The target is a bacterial peptidase.

Target sequence: MIKSFAHKGLENYFYTGIKKGIQAKHAQKLADILDRLEASGDVRDMKYPGSDLHQLRGKMKGKWAVKISGNWRIVFNFKEGDAYDVDYVDYH

Starting nanobody, numbered sequentially along the chain: EVQLVESGGGLVQPGRSLTLSCAASGFTLSSVRMGWYRQAPGKQRELVAAIASRNTLKADSVKGRFTISRDNAKNSIYLQMNSLRPEDTALYYCAAFVFRSGQNYWGQGTQVTVSS

Predicted structure:
Amino acid sequence: MIKSFAHKGLENYFYTGIKKGIQAKHAQKLADILDRLEASGDVRDMKYPGSDLHQLRGKMKGKWAVKISGNWRIVFNFKEGDAYDVDYVDYH
Amino acid sequence: EVQLVESGGGLVQPGRSLTLSCAASGFTLSSVRMGWYRQAPGKQRELVAAIASRNTLKADSVKGRFTISRDNAKNSIYLQMNSLRPEDTALYYCAAFVFRSGQNYWGQGTQVTVSS
């Protein structure tokens, strides 16, 4: 399950549906990704068609990323069945 | 039909405590986001606290004083309000948000008045 967020707008969207801090065009895809991440007990549950699930290198080494659209990603830590520091980033 | 019924409001002195309850019918709480919102006269409605699965989100103004909780067996959520202040005076609403569909459901509200 999701234990923490690193992005305030994404956190607000997850709890209340308020879209102020996210791009409205991503809302449905974010809902799909966040619902799946909340229900995940293993990071491999995030390996679905089109997710491009992978581990990051460099400064974000050990974090996981899944694709929203274009260069946009959800980035997170995953340990012991829970997701942490869930973030909403643009890889531009 | 989805219904949300708040209770537990009232008139209390500053520094005292209240517990608000919200009983839900017409859906199962474990699959939706629930929250407490408040609206003071002449102000916009604001989030007080929200709960998803086991995790919560709180407004900064109530951090450390208010706690949201859920009882799935009673299909209810609660707001424990400690150290009440006059600025907590408002009409308190229970709300349910179905994340995927974007549907919102609201109760009629329960009044909390904090005054000497």
């Amino acid at each position: 399950m999701i234990k923490s967020f690193a992005h305030k707008g994404l956190e607000n969207y997850f709890y209340t549906g308020i879209k102020k801090g996210i791009q409205a065009k991503h809302a449905q895809k974010l809902a799909d990704i966040l619902d799946r991440l909340e229900a995940s007990g293993d990071v491999r549950d995030m390996k679905y068609p089109g997710s491009d699930l992978h581990q990051l290198r460099g400064k974000m080494k050990g974090k996981w990323a899944v694709k929203i659209s274009g260069n946009w990603r959800i980035v997170f830590n995953f340990k012991e069945g829970d997701a942490y520091d869930v973030d909403y980033v643009d890889y531009h | 039909e989805v219904q949300l019924v708040e209770s537990g409001g009232g008139l209390v002195q500053p520094g005292r405590s209240l517990t608000l309850s919200c009983a839900a019918s017409g859906f199962t709480l474990s699959s939706v986001r629930m929250g407490w919102y408040r609206q003071a006269p002449g102000k916009q409605r604001e989030l007080v606290a929200a709960i998803a699965s086991r995790n919560t989100l709180k407004a900064d103004s109530v951090k450390g004083r208010f706690t949201i909780s859920r009882d799935n067996a009673k299909n209810s959520i609660y707001l424990q309000m400690n150290s009440l202040r006059p600025e907590d005076t408002a009409l308190y609403y229970c709300a349910a948000f179905v994340f995927r569909s974007g549907q919102n459901y609201w109760g009629q509200g329960t009044q909390v008045t904090v005054s000497s």

Every structure and effect described here is a computer prediction, with no confirmation by experiment.

The first variant changes the binder's leucine 57 to phenylalanine in CDR2, where the leucine rests against the target's Glu11 and Tyr15. The predicted effect is negative. No reliable binding pose emerges, so the reason is uncertain, but a rigid ring may fit less well than leucine.

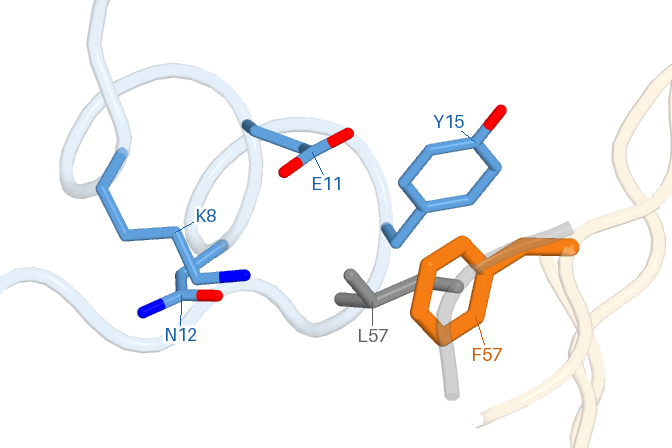
Leucine 57 to phenylalanine, with the old side chain in gray, the new one in orange, and target residues including Glu11 and Tyr15 in blue. In every panel, a dashed line is a polar contact in that particular model; the text counts only contacts that most of the models share.

In CDR1, arginine 33 to phenylalanine replaces a residue that lies against the target's Phe14 and Tyr15, hydrogen bonds to the Phe14 backbone and forms a salt bridge with Asp35. This variant is predicted to bind far more weakly, and its placement is uncertain. Phenylalanine offers neither a charge nor a side-chain hydrogen bond donor, which probably explains the loss.

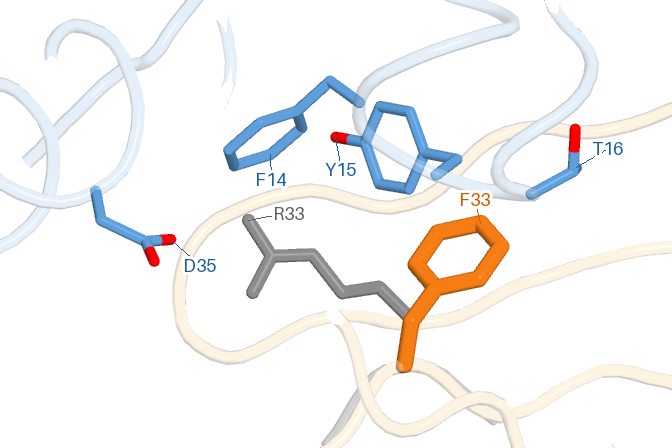
Arginine 33 to phenylalanine, overlaid on the earlier pose beside target Phe14, Tyr15 and Asp35.

One variant combines arginine 54 to asparagine and threonine 56 to serine in CDR2 with phenylalanine 99 to arginine and arginine 100 to proline in CDR3. On the target, Arg54 touches Met1, Thr56 grazes Tyr15, Phe99 sits among Tyr13, Phe14, Ala31, Leu34 and Asp35, and Arg100 pairs with Asp32 and touches Asp35. The combination is expected to hurt greatly and yields no dependable pose. Placing a charge in a largely nonpolar patch and removing a salt bridge are plausible causes, though neither is isolated.

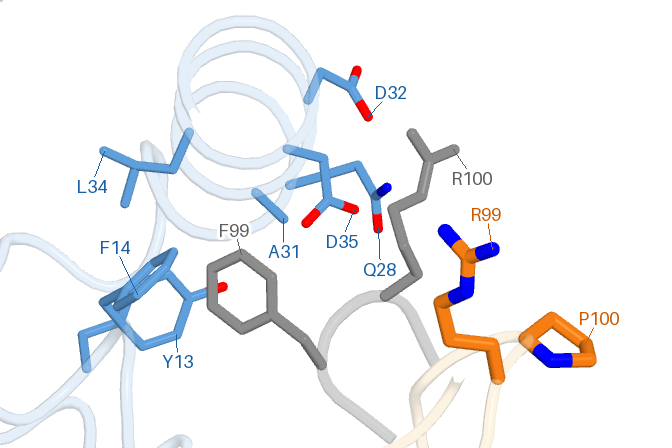
Phenylalanine 99 to arginine and arginine 100 to proline, overlaid on the earlier pose near target Tyr13, Ala31 and Asp32.

Alanine 50 to isoleucine enlarges a CDR2 residue that touches target Tyr15. The variant is predicted to bind more weakly. Its position on the target is unresolved, but there may be room here for little more than a methyl group.

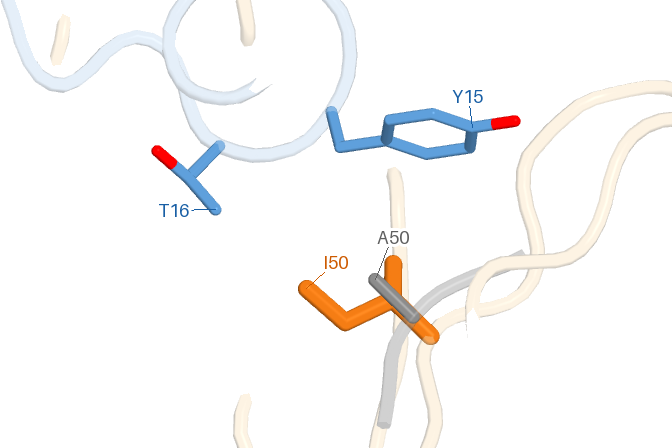
Alanine 50 to isoleucine beside target Tyr15 and Thr16.

In CDR3, phenylalanine 97 to histidine alters a ring that lies against the target's Thr16 and Gly17. The predicted effect is about neutral, so the starting design stays. Histidine keeps both contacts, suggesting that one ring can stand in for the other, although the binder's Arg100 loses its contact with target Asp35.

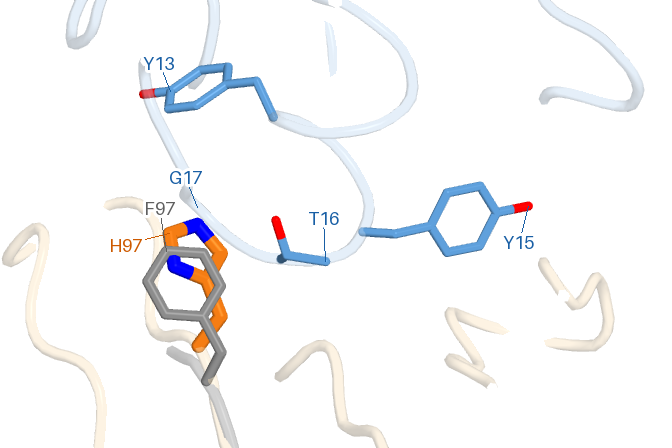
Phenylalanine 97 to histidine beside target Thr16 and Gly17.

Phenylalanine 99 to leucine trims the side chain facing the target's Tyr13, Phe14, Ala31, Leu34 and Asp35. The predicted effect is positive, and this becomes the best design so far. Leucine retains all these contacts except Asp35. In CDR2, Ser53 gains a hydrogen bond to target Glu38, while Asn55 trades its bond to the target's Ile2 backbone for contact with Lys3. A smaller hydrophobic residue may suit the patch while letting the binder settle differently.

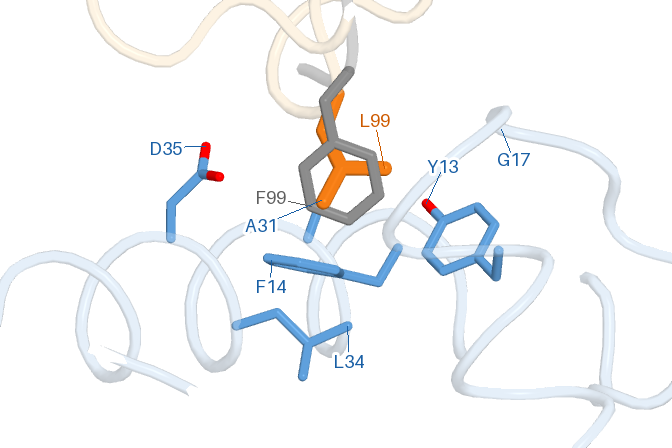
Phenylalanine 99 to leucine among target Tyr13, Phe14, Ala31 and Leu34.

With Leu99 carried forward, leucine 57 to tyrosine changes the residue touching target Glu11 and Tyr15. It is expected to hurt badly, and no trustworthy pose is found. As with phenylalanine, the aromatic ring may be too bulky.

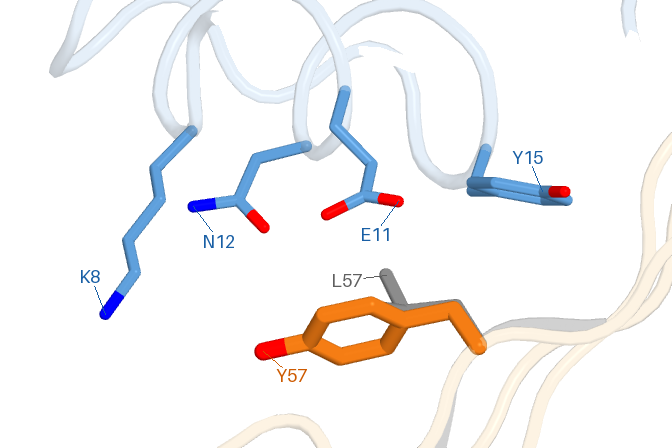
Leucine 57 to tyrosine near target Glu11 and Tyr15.

Phenylalanine 97 to leucine removes the ring next to target Thr16 and Gly17. This variant is predicted to bind more tightly and becomes the best design so far. Leu97 touches only Thr16, and the binder's Leu99 loses contact with target Phe14. These contacts do not explain the gain, though leucine may be easier to accommodate than either ring.

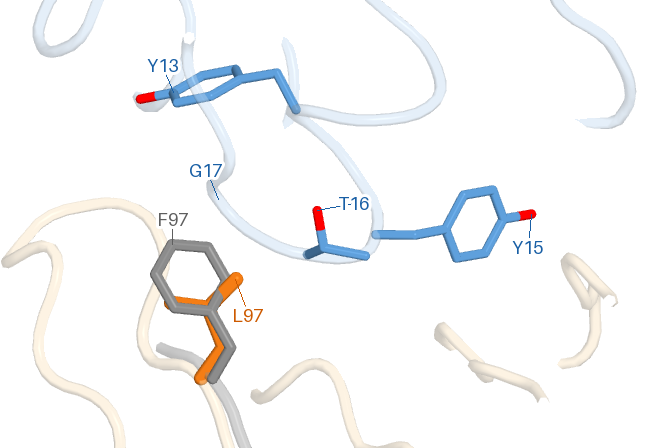
Phenylalanine 97 to leucine beside target Thr16 and Gly17.

On the design carrying Leu97 and Leu99, leucine 57 to tyrosine replaces the side chain resting on target Glu11 and Tyr15. The predicted effect is strongly negative, with no reliable pose. The CDR3 change apparently does nothing to make room for a ring here.

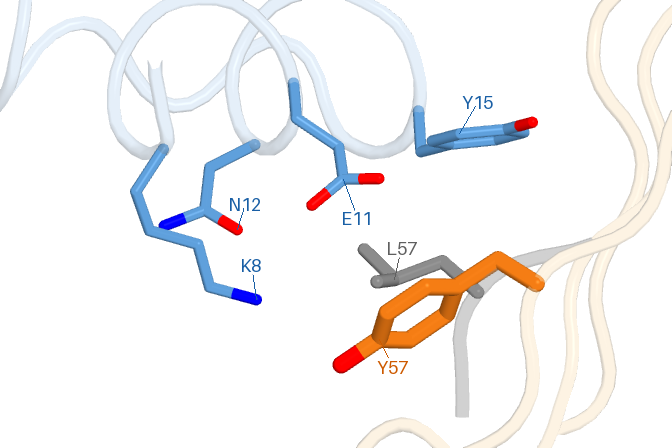
Leucine 57 to tyrosine with target Lys8, Glu11, Asn12 and Tyr15.

A CDR2 variant combines alanine 52 to tyrosine, serine 53 to threonine, asparagine 55 to serine and leucine 57 to lysine. On the target, Ala52 touches Phe14 and Tyr15, Ser53 hydrogen bonds to Glu38, Asn55 meets Lys3, and Leu57 meets Glu11 and Tyr15. The variant is predicted to bind much more weakly. Yet Tyr52 hydrogen bonds to target Asp35, Ser55 bonds to the target's Ile2 backbone and Glu38, and Lys57 forms a salt bridge with Glu11. Position 52 loses Tyr15, and the binder's Arg100 loses a backbone hydrogen bond to target Gln28. New polar contacts may be unable to offset a poorer fit.

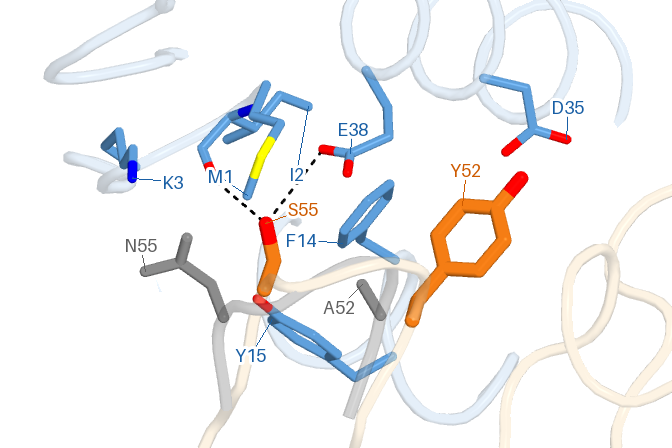
Asparagine 55 to serine and alanine 52 to tyrosine near target Ile2, Phe14, Asp35 and Glu38.

Taken alone, alanine 52 to tyrosine enlarges the residue tucked against target Phe14 and Tyr15. The predicted effect is large and negative. Tyrosine touches both residues and the binder's Asn55 reaches Tyr15, but Ser53 loses its backbone hydrogen bond to target Glu38. The ring probably shifts the loop, and it may also have contributed to the preceding result.

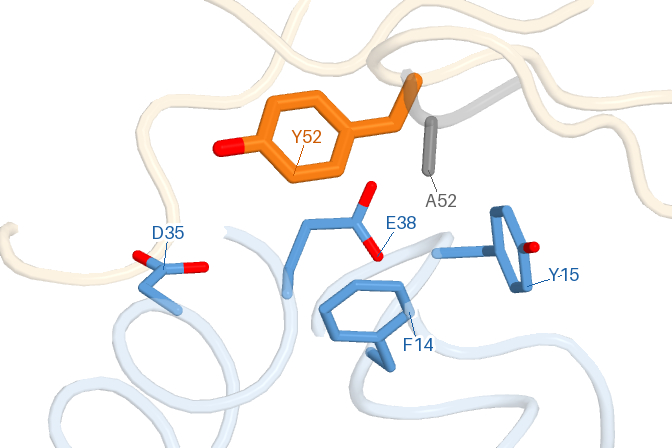
Alanine 52 to tyrosine beside target Phe14, Tyr15 and Glu38.

The next variant combines arginine 33 to lysine, serine 53 to glutamate, threonine 56 to isoleucine and, in CDR3, asparagine 104 to aspartate. On the target, Arg33 engages Phe14, Tyr15 and Asp35, Ser53 hydrogen bonds to Glu38, Thr56 grazes Tyr15, and Asn104 skims Thr16. The predicted effect is strongly negative, and the pose is uncertain. Glu53 may repel target Glu38, and lysine may not reproduce arginine's hydrogen bonding, but these contributions cannot be separated.

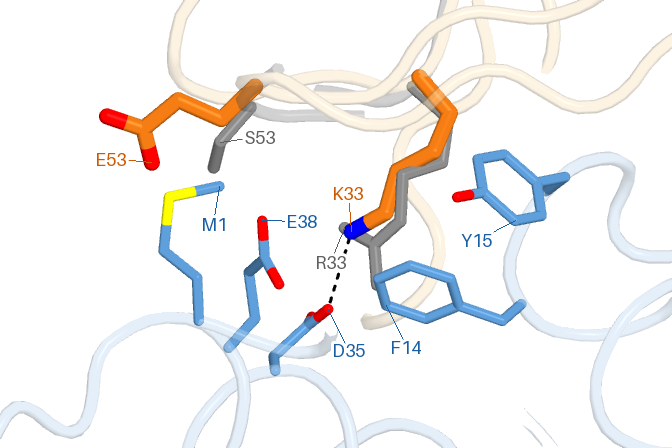
Arginine 33 to lysine and serine 53 to glutamate near target Phe14, Asp35 and Glu38.

Another variant joins serine 53 to threonine, arginine 54 to lysine and asparagine 55 to serine in CDR2 with asparagine 104 to glutamine in CDR3. On the target, Ser53 hydrogen bonds to Glu38, Arg54 touches Met1, Asn55 touches Lys3, and Asn104 only brushes Thr16. Together the mutations are expected to help, and all four enter the best design so far. Thr53 keeps the Glu38 bonds and adds contact with Met1, while Ser55 exchanges Lys3 for a hydrogen bond to the target's Ile2 backbone. Lys54 and Gln104 touch what their predecessors did. A closer fit to the target's N-terminus is a plausible reason, but no single mutation can take the credit.

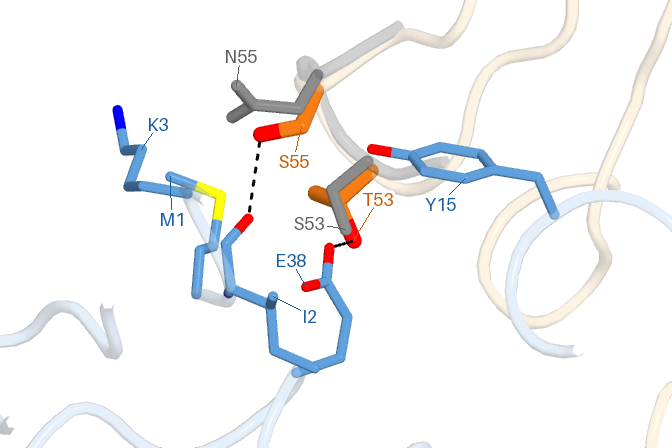
Asparagine 55 to serine and serine 53 to threonine near target Met1, Ile2, Lys3 and Glu38.

In this revised loop, alanine 52 to tyrosine replaces the methyl group against target Phe14 and Tyr15. The variant is predicted to bind far more weakly. Both contacts persist, but the binder's Thr53 leaves target Met1 and presses against Glu38, while Ser55 reaches Tyr15. Again, the ring seems to push CDR2 out of place.

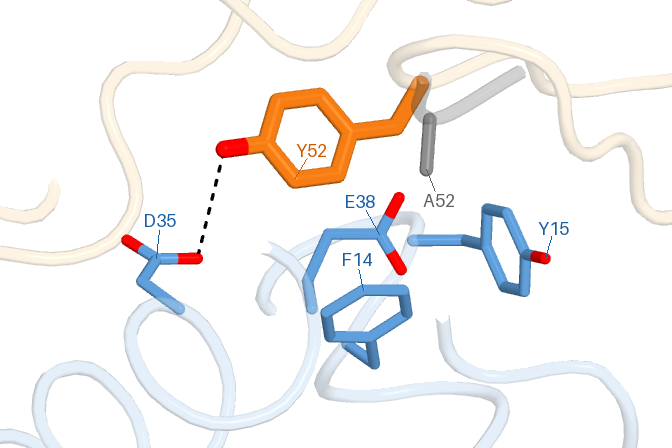
Alanine 52 to tyrosine with target Phe14, Tyr15, Asp35 and Glu38.

Leucine 57 to aspartate puts an acid where leucine meets target Glu11 and Tyr15. The mutation is expected to hurt. Asp57 still touches Tyr15, but its negative charge lies close to Glu11, making repulsion a likely cause. The binder's Thr53 also loses target Met1, and new backbone hydrogen bonds from Lys54 and Ser55 to target Glu38 apparently cannot compensate.

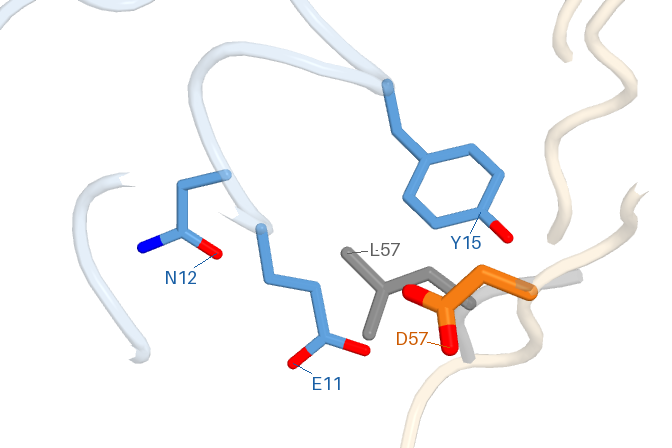
Leucine 57 to aspartate beside target Glu11, Asn12 and Tyr15.

Serine 30 to isoleucine changes a CDR1 residue with no consistent target contact. Predicted binding is essentially unchanged, so serine stays. Isoleucine does not engage the target either, which probably explains the indifference.

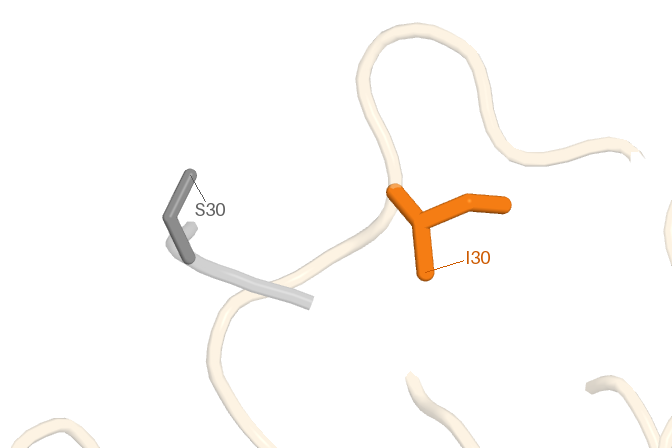
Serine 30 to isoleucine, with the earlier binder overlaid on the new pose and no target residue near enough to show.

Leucine 99 to aspartate replaces the CDR3 side chain that now rests on target Tyr13 and Ala31. The predicted effect is strongly negative. Asp99 makes no lasting contact, Leu97 loses target Thr16, and Thr53 loses target Met1 and its side-chain bond to Glu38, although Gln104 gains a bond to the Thr16 backbone. The cost of burying a charge in this nonpolar patch probably unsettles the wider interface.

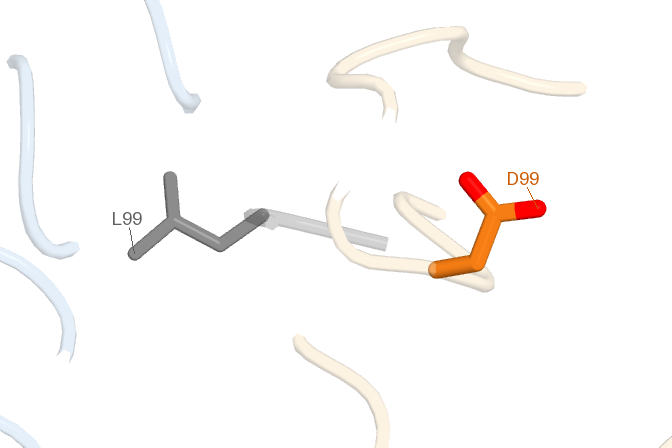
Leucine 99 to aspartate, with the earlier binder overlaid on the new pose and no target residue within drawing range.

The best design overall carries Leu97 and Leu99 along with Thr53, Lys54, Ser55 and Gln104. It is predicted to bind far more tightly than the starting nanobody, and its interface is modelled with confidence.

Final sequence: EVQLVESGGGLVQPGRSLTLSCAASGFTLSSVRMGWYRQAPGKQRELVAAIATKSTLKADSVKGRFTISRDNAKNSIYLQMNSLRPEDTALYYCAALVLRSGQQYWGQGTQVTVSS

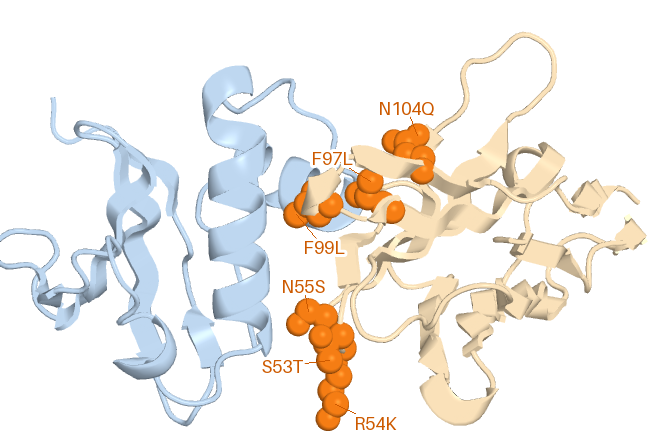
The final complex, with the target in pale blue, the binder in pale orange and the side chains that differ from the start as orange spheres.

The predictions favor a binder that fits compact nonpolar side chains around the target's Tyr13 to Thr16: alanine at 50 and 52, and leucine at 57, 97 and 99, beside the untested framework Leu47. Polar contacts surround this core. Arginine is favored at 33, where it reaches target Asp35 and the Phe14 backbone, and Arg100 pairs with target Asp32, though it is never changed alone. Small hydroxyl residues at 53 and 55, favored as part of a group, bond to target Glu38 and the Ile2 backbone. The predictions argue against extra bulk at 50 and 52, aromatic rings at 33 and 57, and negative charge at 57, 99 and possibly 53.